Researcher: The target is a DUF3887 domain-containing protein from Tenuifilum: MNKILIALFVLTWALPGKTQLGYTLEEIIQKYGDNYSVGYNSDSLFYAIFENVKAGRSEKKTVMITLFNSDRKDAICIGKLIVYSLDEINEAVDKFNKKYVKKSELEWKDYENGILYIIDIDRNRGLFTITSLIDL

The starting nanobody, numbered sequentially along its chain, is: EVQLQASGGGLVQAGGSLRLSCAASRSIEGAIYDGWYRQAPGKQRELVASIYVFGLTIYPDSVKGRFAISRDNAENTVYLQMNSLKPEDTAVYYCNTRTLDGEQFWGQGTQVTVSS

Predicted complex (target, then binder):
Amino acid sequence: MNKILIALFVLTWALPGKTQLGYTLEEIIQKYGDNYSVGYNSDSLFYAIFENVKAGRSEKKTVMITLFNSDRKDAICIGKLIVYSLDEINEAVDKFNKKYVKKSELEWKDYENGILYIIDIDRNRGLFTITSLIDL
Amino acid sequence: EVQLQASGGGLVQAGGSLRLSCAASRSIEGAIYDGWYRQAPGKQRELVASIYVFGLTIYPDSVKGRFAISRDNAENTVYLQMNSLKPEDTAVYYCNTRTLDGEQFWGQGTQVTVSS
Repeated sequence: MNKILIALFVLTWALPGKTQLGYTLEEIIQKYGDNYSVGYNSDSLFYAIFENVKAGRSEKKTVMITLFNSDRKDAICIGKLIVYSLDEINEAVDKFNKKYVKKSELEWKDYENGILYIIDIDRNRGLFTITSLIDL
Repeated sequence: EVQLQASGGGLVQAGGSLRLSCAASRSIEGAIYDGWYRQAPGKQRELVASIYVFGLTIYPDSVKGRFAISRDNAENTVYLQMNSLKPEDTAVYYCNTRTLDGEQFWGQGTQVTVSS
């Protein structure tokens, strides 16, 4: 294969990764449905909240929040947050430690895809969240 | 058994303010969402404000900029601050908590009446 074909193949192969990051709002709606809630945070970032969906690493339904820099249907997802039961945290940490580069106690980086992963714990409610951000 | 106690309703003149409270009897394992809903006579119940476990809030356009939802985790209490009240805000207000595994809890409701 010449260099142009190899570059196009690598580029297209890298784009259809297994995360929602880099997908448009329209593509995420197509996968998870159009029953979602929307809002803006204090920085005017648009977010869409998908409840009762199978997302992330669990077989259980959960809440998924997706972040965008605009409310257009072609806006690109730049961040994602998924809620988990706290009883799953050890499995999640073990998988992150095995697959990604640890940056701090609850923070990892996927250097291959440029993704930062952050865990936040809410012990009062017995939950934790995994936040995935495009780290450019 | 967890119970939600809604309070803070009353009679207020247009342009006035009220603060509603929704106290849970104890912390609710797995709670991911708290919401305030309202229902006027002859109308369907509608969302007024919601807050997720991570602090993101949602407001319909009819109350955006006038109402604010917040949560005090130490007191297991959710608040609805209602400012610039209008006669069309007159309704029974209900609080709701949902868990990650689909359990729901409802308060009994508190009447808000806004006179012109």

Modeller: All structures and binding effects here are model predictions, so experiments might show something different.

Researcher: How does swapping the binder's Gly30 to Ala and Tyr52 to Asp affect complex formation?

Modeller: It is predicted to be strongly disfavoured, so the starting design stays as our reference. There, Gly30 makes a backbone hydrogen bond with target Arg125, while Tyr52 lies against target Ile49 and Glu51 and hydrogen-bonds to the latter. The variant has no reliable modelled placement. Losing a ring and putting an acid beside Glu51 is a plausible cause, though Ala30 may contribute.

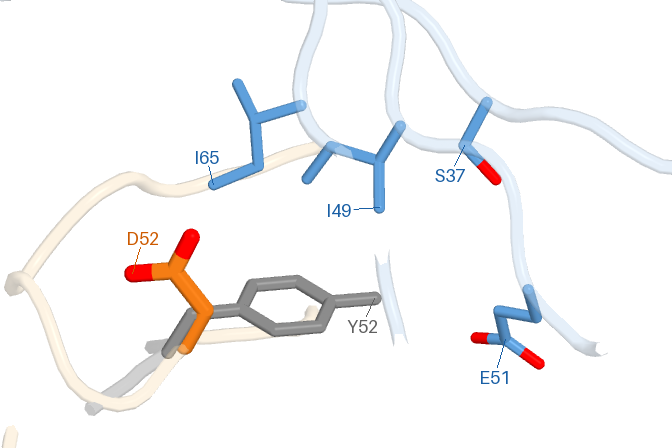
Binder Tyr52 to Asp, with the old side chain gray, the new one orange, and target Ser37, Ile49, Glu51 and Ile65 blue. Throughout, dashed lines are the polar contacts of just the one model drawn; a bond that most other predictions lack is treated as absent in the text.

Researcher: Say what Phe54 to Trp with Leu56 to Met does to the interaction.

Modeller: It loosens the predicted interaction. In CDR2, Phe54 has no consistent partner, whereas Trp reaches target Asp120, Asp122, Phe128 and Thr129. Met56 keeps leucine's contacts with target Tyr47 and Ile65. These contacts don't explain the setback, though the bulkier ring or more flexible methionine may fit less comfortably.

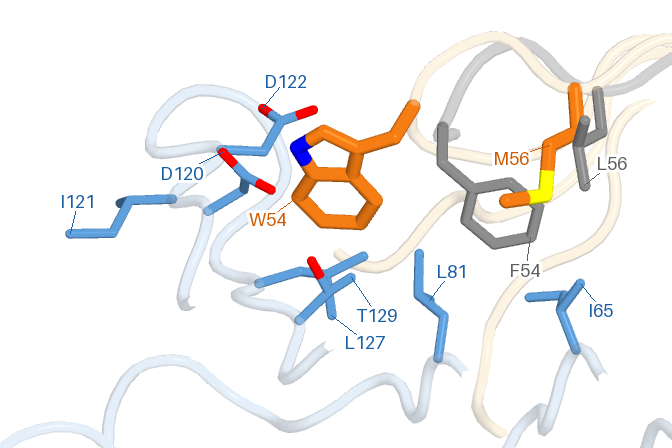
Phe54 to Trp and Leu56 to Met, with target Ile65, Asp120, Asp122 and Thr129.

Researcher: True or false: with Asp34 to Ser and Tyr52 to Arg, the variant and the reference bind about equally?

Modeller: False; the variant is predicted to bind far worse. Asp34 only grazes target Arg125, while Tyr52 covers target Ile49 and Glu51. Arginine could in principle pair with that glutamate, but the variant cannot be placed with confidence. Both charged replacements at 52 accompany large losses, suggesting that the ring matters.

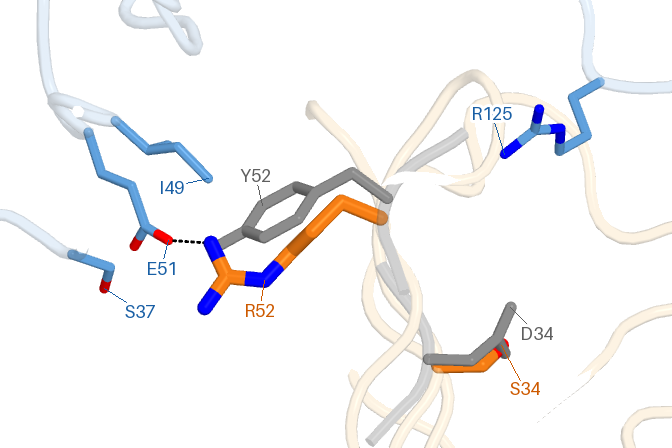
Tyr52 to Arg and Asp34 to Ser, with target Ser37, Ile49, Glu51 and Arg125.

Researcher: Predict the effect of Phe54 to Leu and Ile58 to Thr on complex formation.

Modeller: They are predicted to leave it essentially unaffected. Leu54 finds target Leu81 and Thr129, while the smaller Thr58 trades isoleucine's packing against target Ser37 for a light touch on Ser37 and Val38. A gain and a loss may cancel, or neither may matter much. The reference stays.

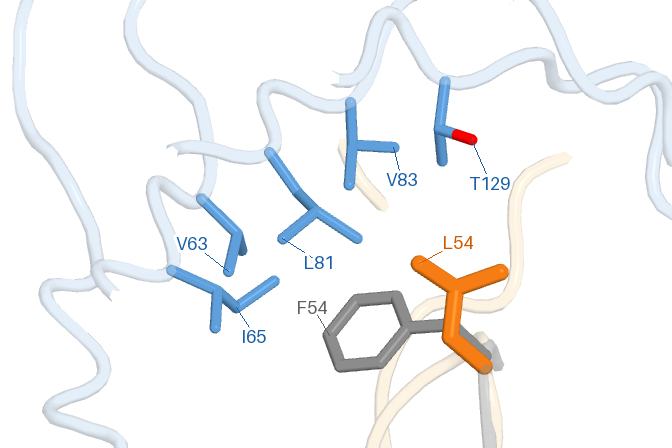
Phe54 to Leu, with target Ile65, Leu81, Val83 and Thr129.

Researcher: What do Ser27 to Lys and Glu29 to Asn do to the interaction?

Modeller: Nothing notable; the modelled interaction holds. In CDR1, Ser27 hydrogen-bonds to both the backbone and side chain of target Asn124. Lysine keeps the backbone bond and rests against that residue. Position 29 only brushes target Arg125 and Gly126 either way, so its charge seems to contribute little.

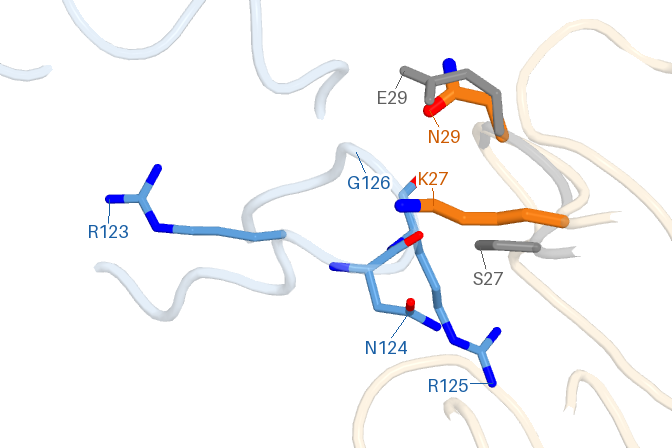
Ser27 to Lys and Glu29 to Asn, with target Asn124, Arg125 and Gly126.

Researcher: Claim: a variant with Glu29 to Asn and Leu100 to Tyr binds about as well as the reference. True or false?

Modeller: True, as predicted here. Asn29 again stays peripheral. In CDR3, Tyr100 keeps leucine's contacts with target Thr62 and Val83 but exchanges Tyr84 and Leu127 for Ser85. Binder Ala31 gains a backbone hydrogen bond to target Arg125, and binder Ile32 meets target Val83, without net benefit.

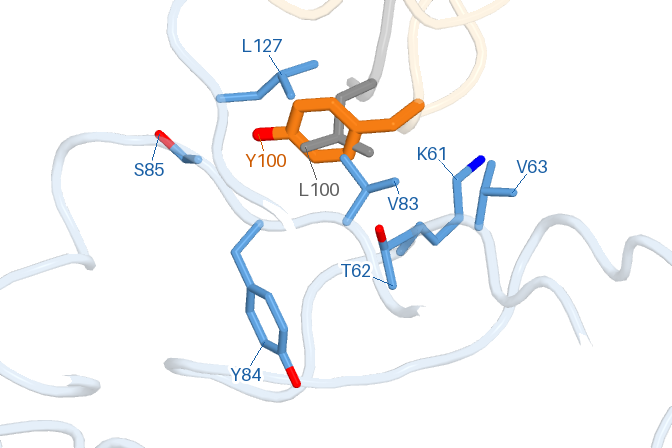
Leu100 to Tyr, with target Thr62, Val83, Tyr84, Ser85 and Leu127.

Researcher: How does complex formation respond to Tyr52 to Phe and Leu56 to Phe?

Modeller: It is predicted to be favoured, and this variant becomes the reference. Phe52 gives up the hydrogen bond to target Glu51 but still covers Ile49 and Glu51, adding Val63. Phe56 retains target Tyr47 and Ile65 and extends to Leu81. Elsewhere, binder Ala31, Ile32 and Ile58 gain contacts, while Leu100 loses target Val83. Fuller coverage of the nonpolar side chains on the target's strands probably helps, but neither swap can take the credit alone.

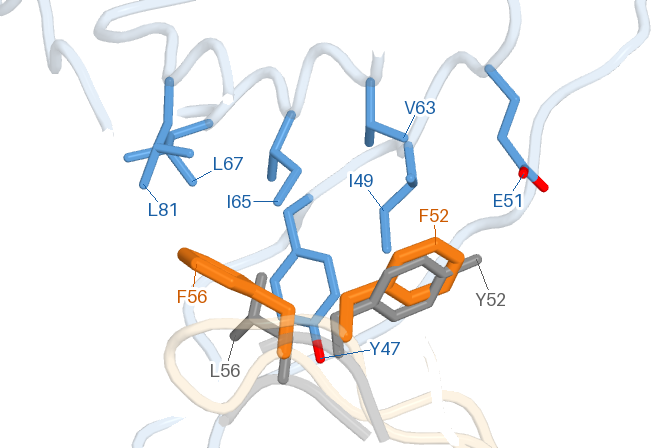
Leu56 to Phe and Tyr52 to Phe, with target Tyr47, Ile49, Glu51, Val63, Ile65 and Leu81.

Researcher: Say what Glu29 to Gln with Phe54 to Ser does to the interaction.

Modeller: It greatly loosens the predicted interaction. Gln29 gains a hydrogen bond to the backbone of target Asn124. However, Phe54 in this reference rests on target Asp122 and Thr129, whereas serine scarcely reaches target Leu81. Neighbouring contacts shift too: Phe52 trades target Glu51 for Ile65, and Phe56 loses target Leu81. Removing nonpolar bulk at 54 may unsettle CDR2.

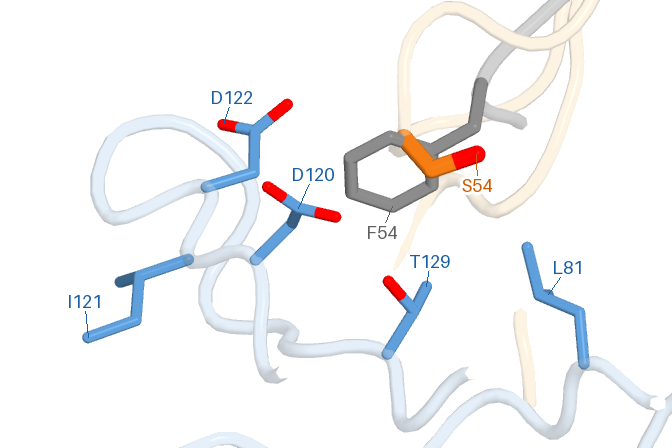
Phe54 to Ser, with target Leu81, Asp120, Asp122 and Thr129.

Researcher: True or false: Gly30 to Leu with Ile58 to Val binds about the same as the reference?

Modeller: False; it is predicted to bind better, and both swaps carry forward. Leu30 preserves the backbone bond with target Arg125 and adds a side chain against target Ser85 and Leu127. The shorter Val58 keeps target Ser37 but lets go of Val38 and Ile49. Binder Phe52 and Leu100 also shed contacts, with target Val63 and Ser85 respectively. Filling space that glycine leaves empty is an appealing explanation, although Val58 may share the credit.

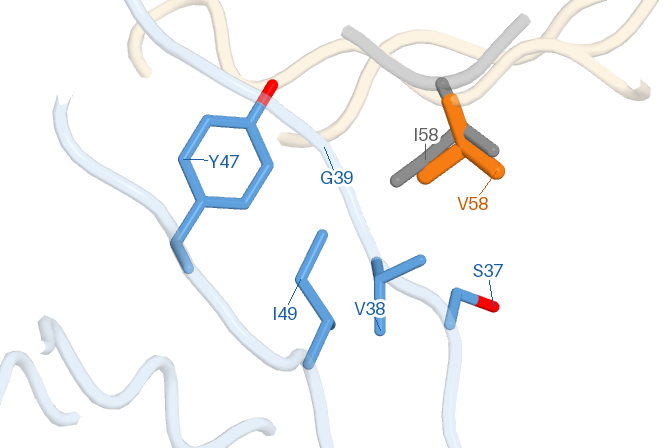
Ile58 to Val, with target Ser37, Val38, Tyr47 and Ile49.

Researcher: Predict how Leu30 to Ile and Val53 to Leu affect complex formation.

Modeller: It is predicted to be strongly disfavoured. Ile30 keeps the backbone bond and target Leu127 but loses Ser85. Leu53 retains valine's contacts with target Val83 and Leu127 and also reaches Asp122 and Arg125. The longer nonpolar side chain may crowd those charged residues, and isoleucine's branching near the backbone may suit position 30 poorly.

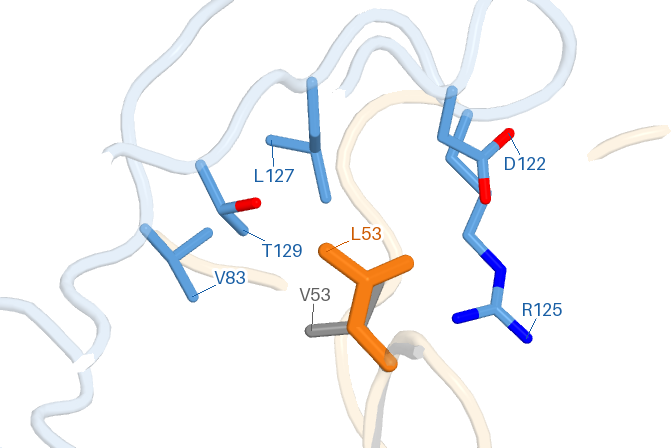
Val53 to Leu, with target Val83, Asp122, Arg125 and Leu127.

Researcher: What happens to the interaction with Leu30 to Met and Phe52 to Tyr?

Modeller: It is expected to hold, with little change. Met30 keeps the backbone bond and target Leu127 while losing Ser85. Tyr52 restores the hydrogen bond to target Glu51 with the same ring contacts. Either ring seems acceptable, perhaps because that bond only repays the cost of taking the hydroxyl out of water. The reference stays.

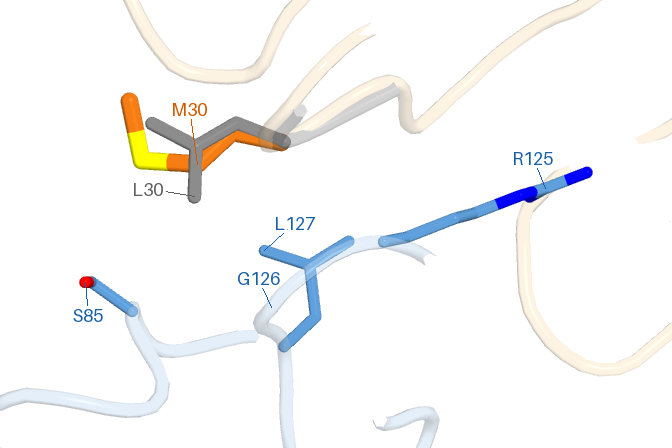
Leu30 to Met, with target Ser85, Arg125, Gly126 and Leu127.

Researcher: Claim: Leu30 to Ile with Val53 to Ile roughly matches the reference. True or false?

Modeller: False; predicted binding is worse. Ile30 again misses target Ser85, and Ile53 keeps target Leu127 but loses Val83. Binder Ile32 also leaves target Leu127, though Leu100 picks up target Val83. Since both Ile30 variants differ only at 53, isoleucine appears less damaging there than leucine. The cost of Ile30 itself remains unresolved.

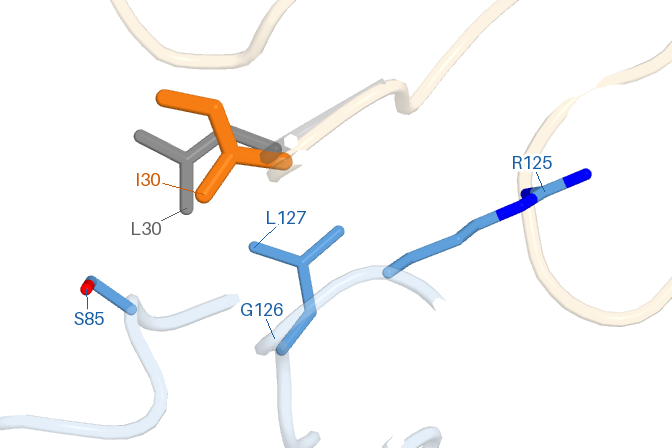
Leu30 to Ile, with target Ser85, Arg125, Gly126 and Leu127.

Researcher: What is the outcome of Ile32 to Leu and Leu100 to Ile for complex formation?

Modeller: It is predicted to be about unchanged. Position 32 moves from target Leu127 to Val63, and Ile100 adds target Val83 and Tyr84 to the existing Thr62 contact. Binder Phe52 regains target Val63, but binder Thr57 loses a hydrogen bond to target Tyr47. These similar side chains seem to redistribute contacts without improving the fit.

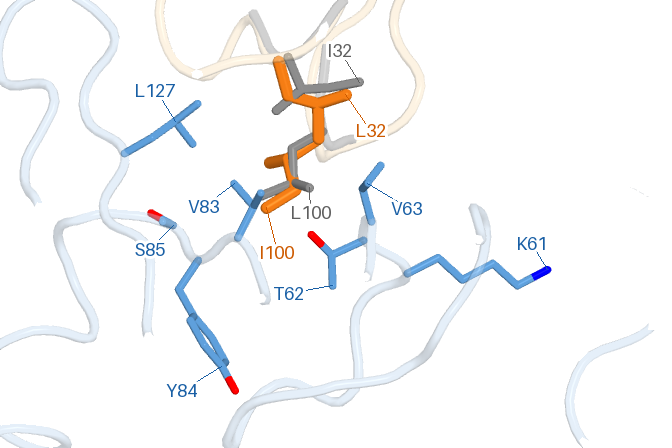
Leu100 to Ile and Ile32 to Leu, with target Thr62, Val63, Val83, Tyr84 and Leu127.

Researcher: Say what Leu30 to Arg with Phe52 to Tyr does to the interaction.

Modeller: Nothing notable in the prediction, so the reference stands. Arg30 keeps the backbone bond and, like leucine, lies against target Ser85 and Leu127, probably using its hydrocarbon stem. Tyr52 again bonds to target Glu51, while binder Ser27 and Thr57 lose hydrogen bonds to target Asn124 and Tyr47 respectively.

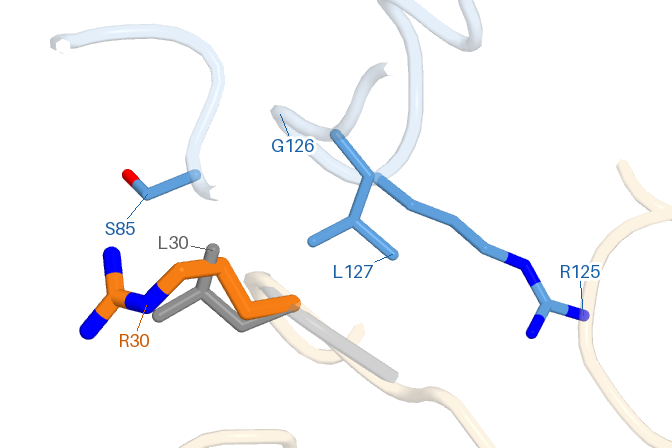
Leu30 to Arg, with target Ser85, Arg125, Gly126 and Leu127.

Researcher: True or false: with Tyr33 to Lys and Phe54 to Leu, the variant and the reference bind about equally?

Modeller: False; the variant is predicted to bind better and becomes the reference. Tyr33 has no stable partner, whereas Lys33 forms a salt bridge with target Glu51, which binder Arg98 relinquishes. Leu54 leaves phenylalanine's partners, target Asp120, Asp122 and Thr129, for Leu81. Binder Phe52 and Leu100 recover target Val63 and Ser85, while Val53 loses target Val83 and Leu127. Both swaps make chemical sense, pairing opposite charges and joining nonpolar surfaces. Leu54 appears earlier in a neutral variant, which hints at Lys33, but the background differs.

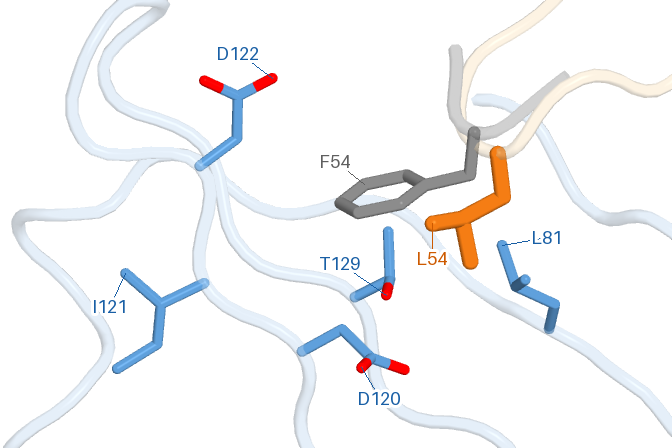
Phe54 to Leu, with target Leu81, Asp120, Asp122 and Thr129.

Researcher: Predict the effect of Ala31 to Asp and Val58 to Thr on complex formation.

Modeller: It is predicted to be disfavoured. Ala31 only skims target Arg125 and Leu127, whereas Asp31 gains a salt bridge and a backbone hydrogen bond to Arg125. Thr58 keeps target Ser37 and adds Val38. The contacts alone don't account for the decline; stripping water from the new polar groups may cost more than they return.

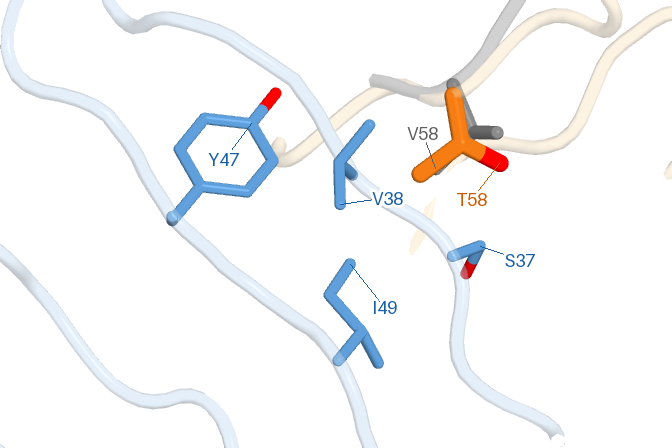
Val58 to Thr, with target Ser37, Val38, Tyr47 and Ile49.

Researcher: What do Glu29 to Asp and Val58 to Thr do to the interaction?

Modeller: Very little; the computed interaction holds, and neither swap is kept. Asp29 remains at the fringe of target Arg125, and Thr58 sits against target Ser37 as the similarly shaped valine does. Threonine's tolerance here points to Asp31 as the likelier problem in the previous variant.

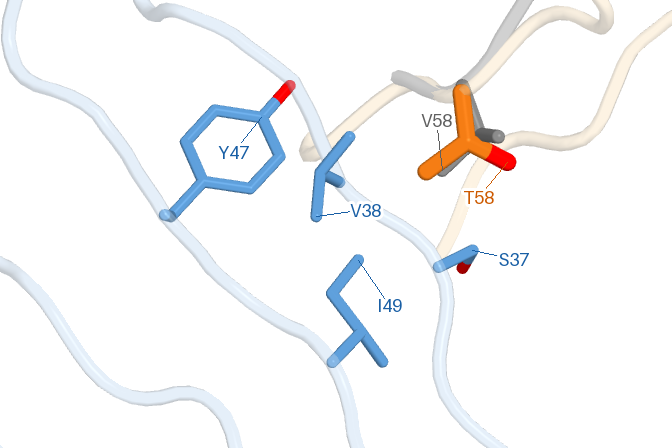
Val58 to Thr, with target Ser37, Val38, Tyr47 and Ile49.

Researcher: Which design is best overall?

Modeller: The one combining Gly30 to Leu, Tyr33 to Lys, Tyr52 to Phe, Phe54 to Leu, Leu56 to Phe and Ile58 to Val. It has a confidently modelled interface and is predicted to bind far better than the start. Its sequence is: EVQLQASGGGLVQAGGSLRLSCAASRSIELAIKDGWYRQAPGKQRELVASIFVLGFTVYPDSVKGRFAISRDNAENTVYLQMNSLKPEDTAVYYCNTRTLDGEQFWGQGTQVTVSS

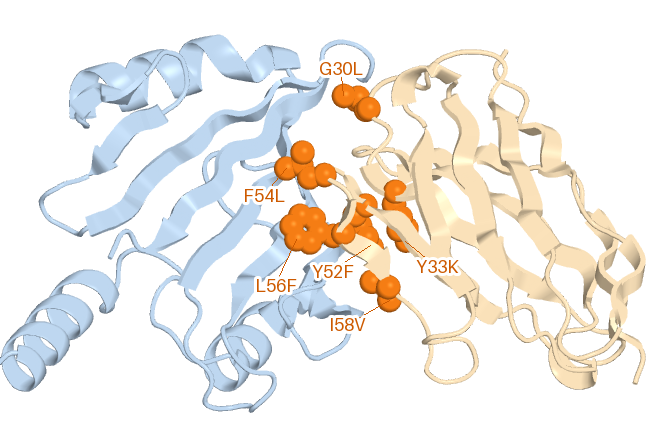
The whole final complex, with the target pale blue, the binder pale orange and side chains that differ from the start as orange spheres.

Researcher: What does this target want from a binder?

Modeller: The predictions favour nonpolar CDR2 side chains across the target's strands: an aromatic ring at 52 over Ile49 and Glu51, phenylalanine at 56 against Tyr47, Ile65, Leu67 and Leu81, and leucine at 54 beside Leu81. Valine or threonine suffices at 58.

In CDR1, they favour lysine at 33 paired with target Glu51, and a side chain at 30 that reaches target Leu127 while preserving the backbone bond to Arg125; leucine, methionine and arginine all appear compatible. Binder Ser27, Thr57 and Asn73 supply hydrogen bonds to target Asn124, Tyr47 and Arg125 respectively. Binder position 100 accepts leucine, isoleucine or tyrosine against target Thr62.

Because the swaps come in pairs, individual preferences are inferences. With that caution, the predictions argue against charge at binder position 52, enlarging Val53, serine or tryptophan at 54, aspartate at 31 and possibly isoleucine at 30, even where such swaps add contacts.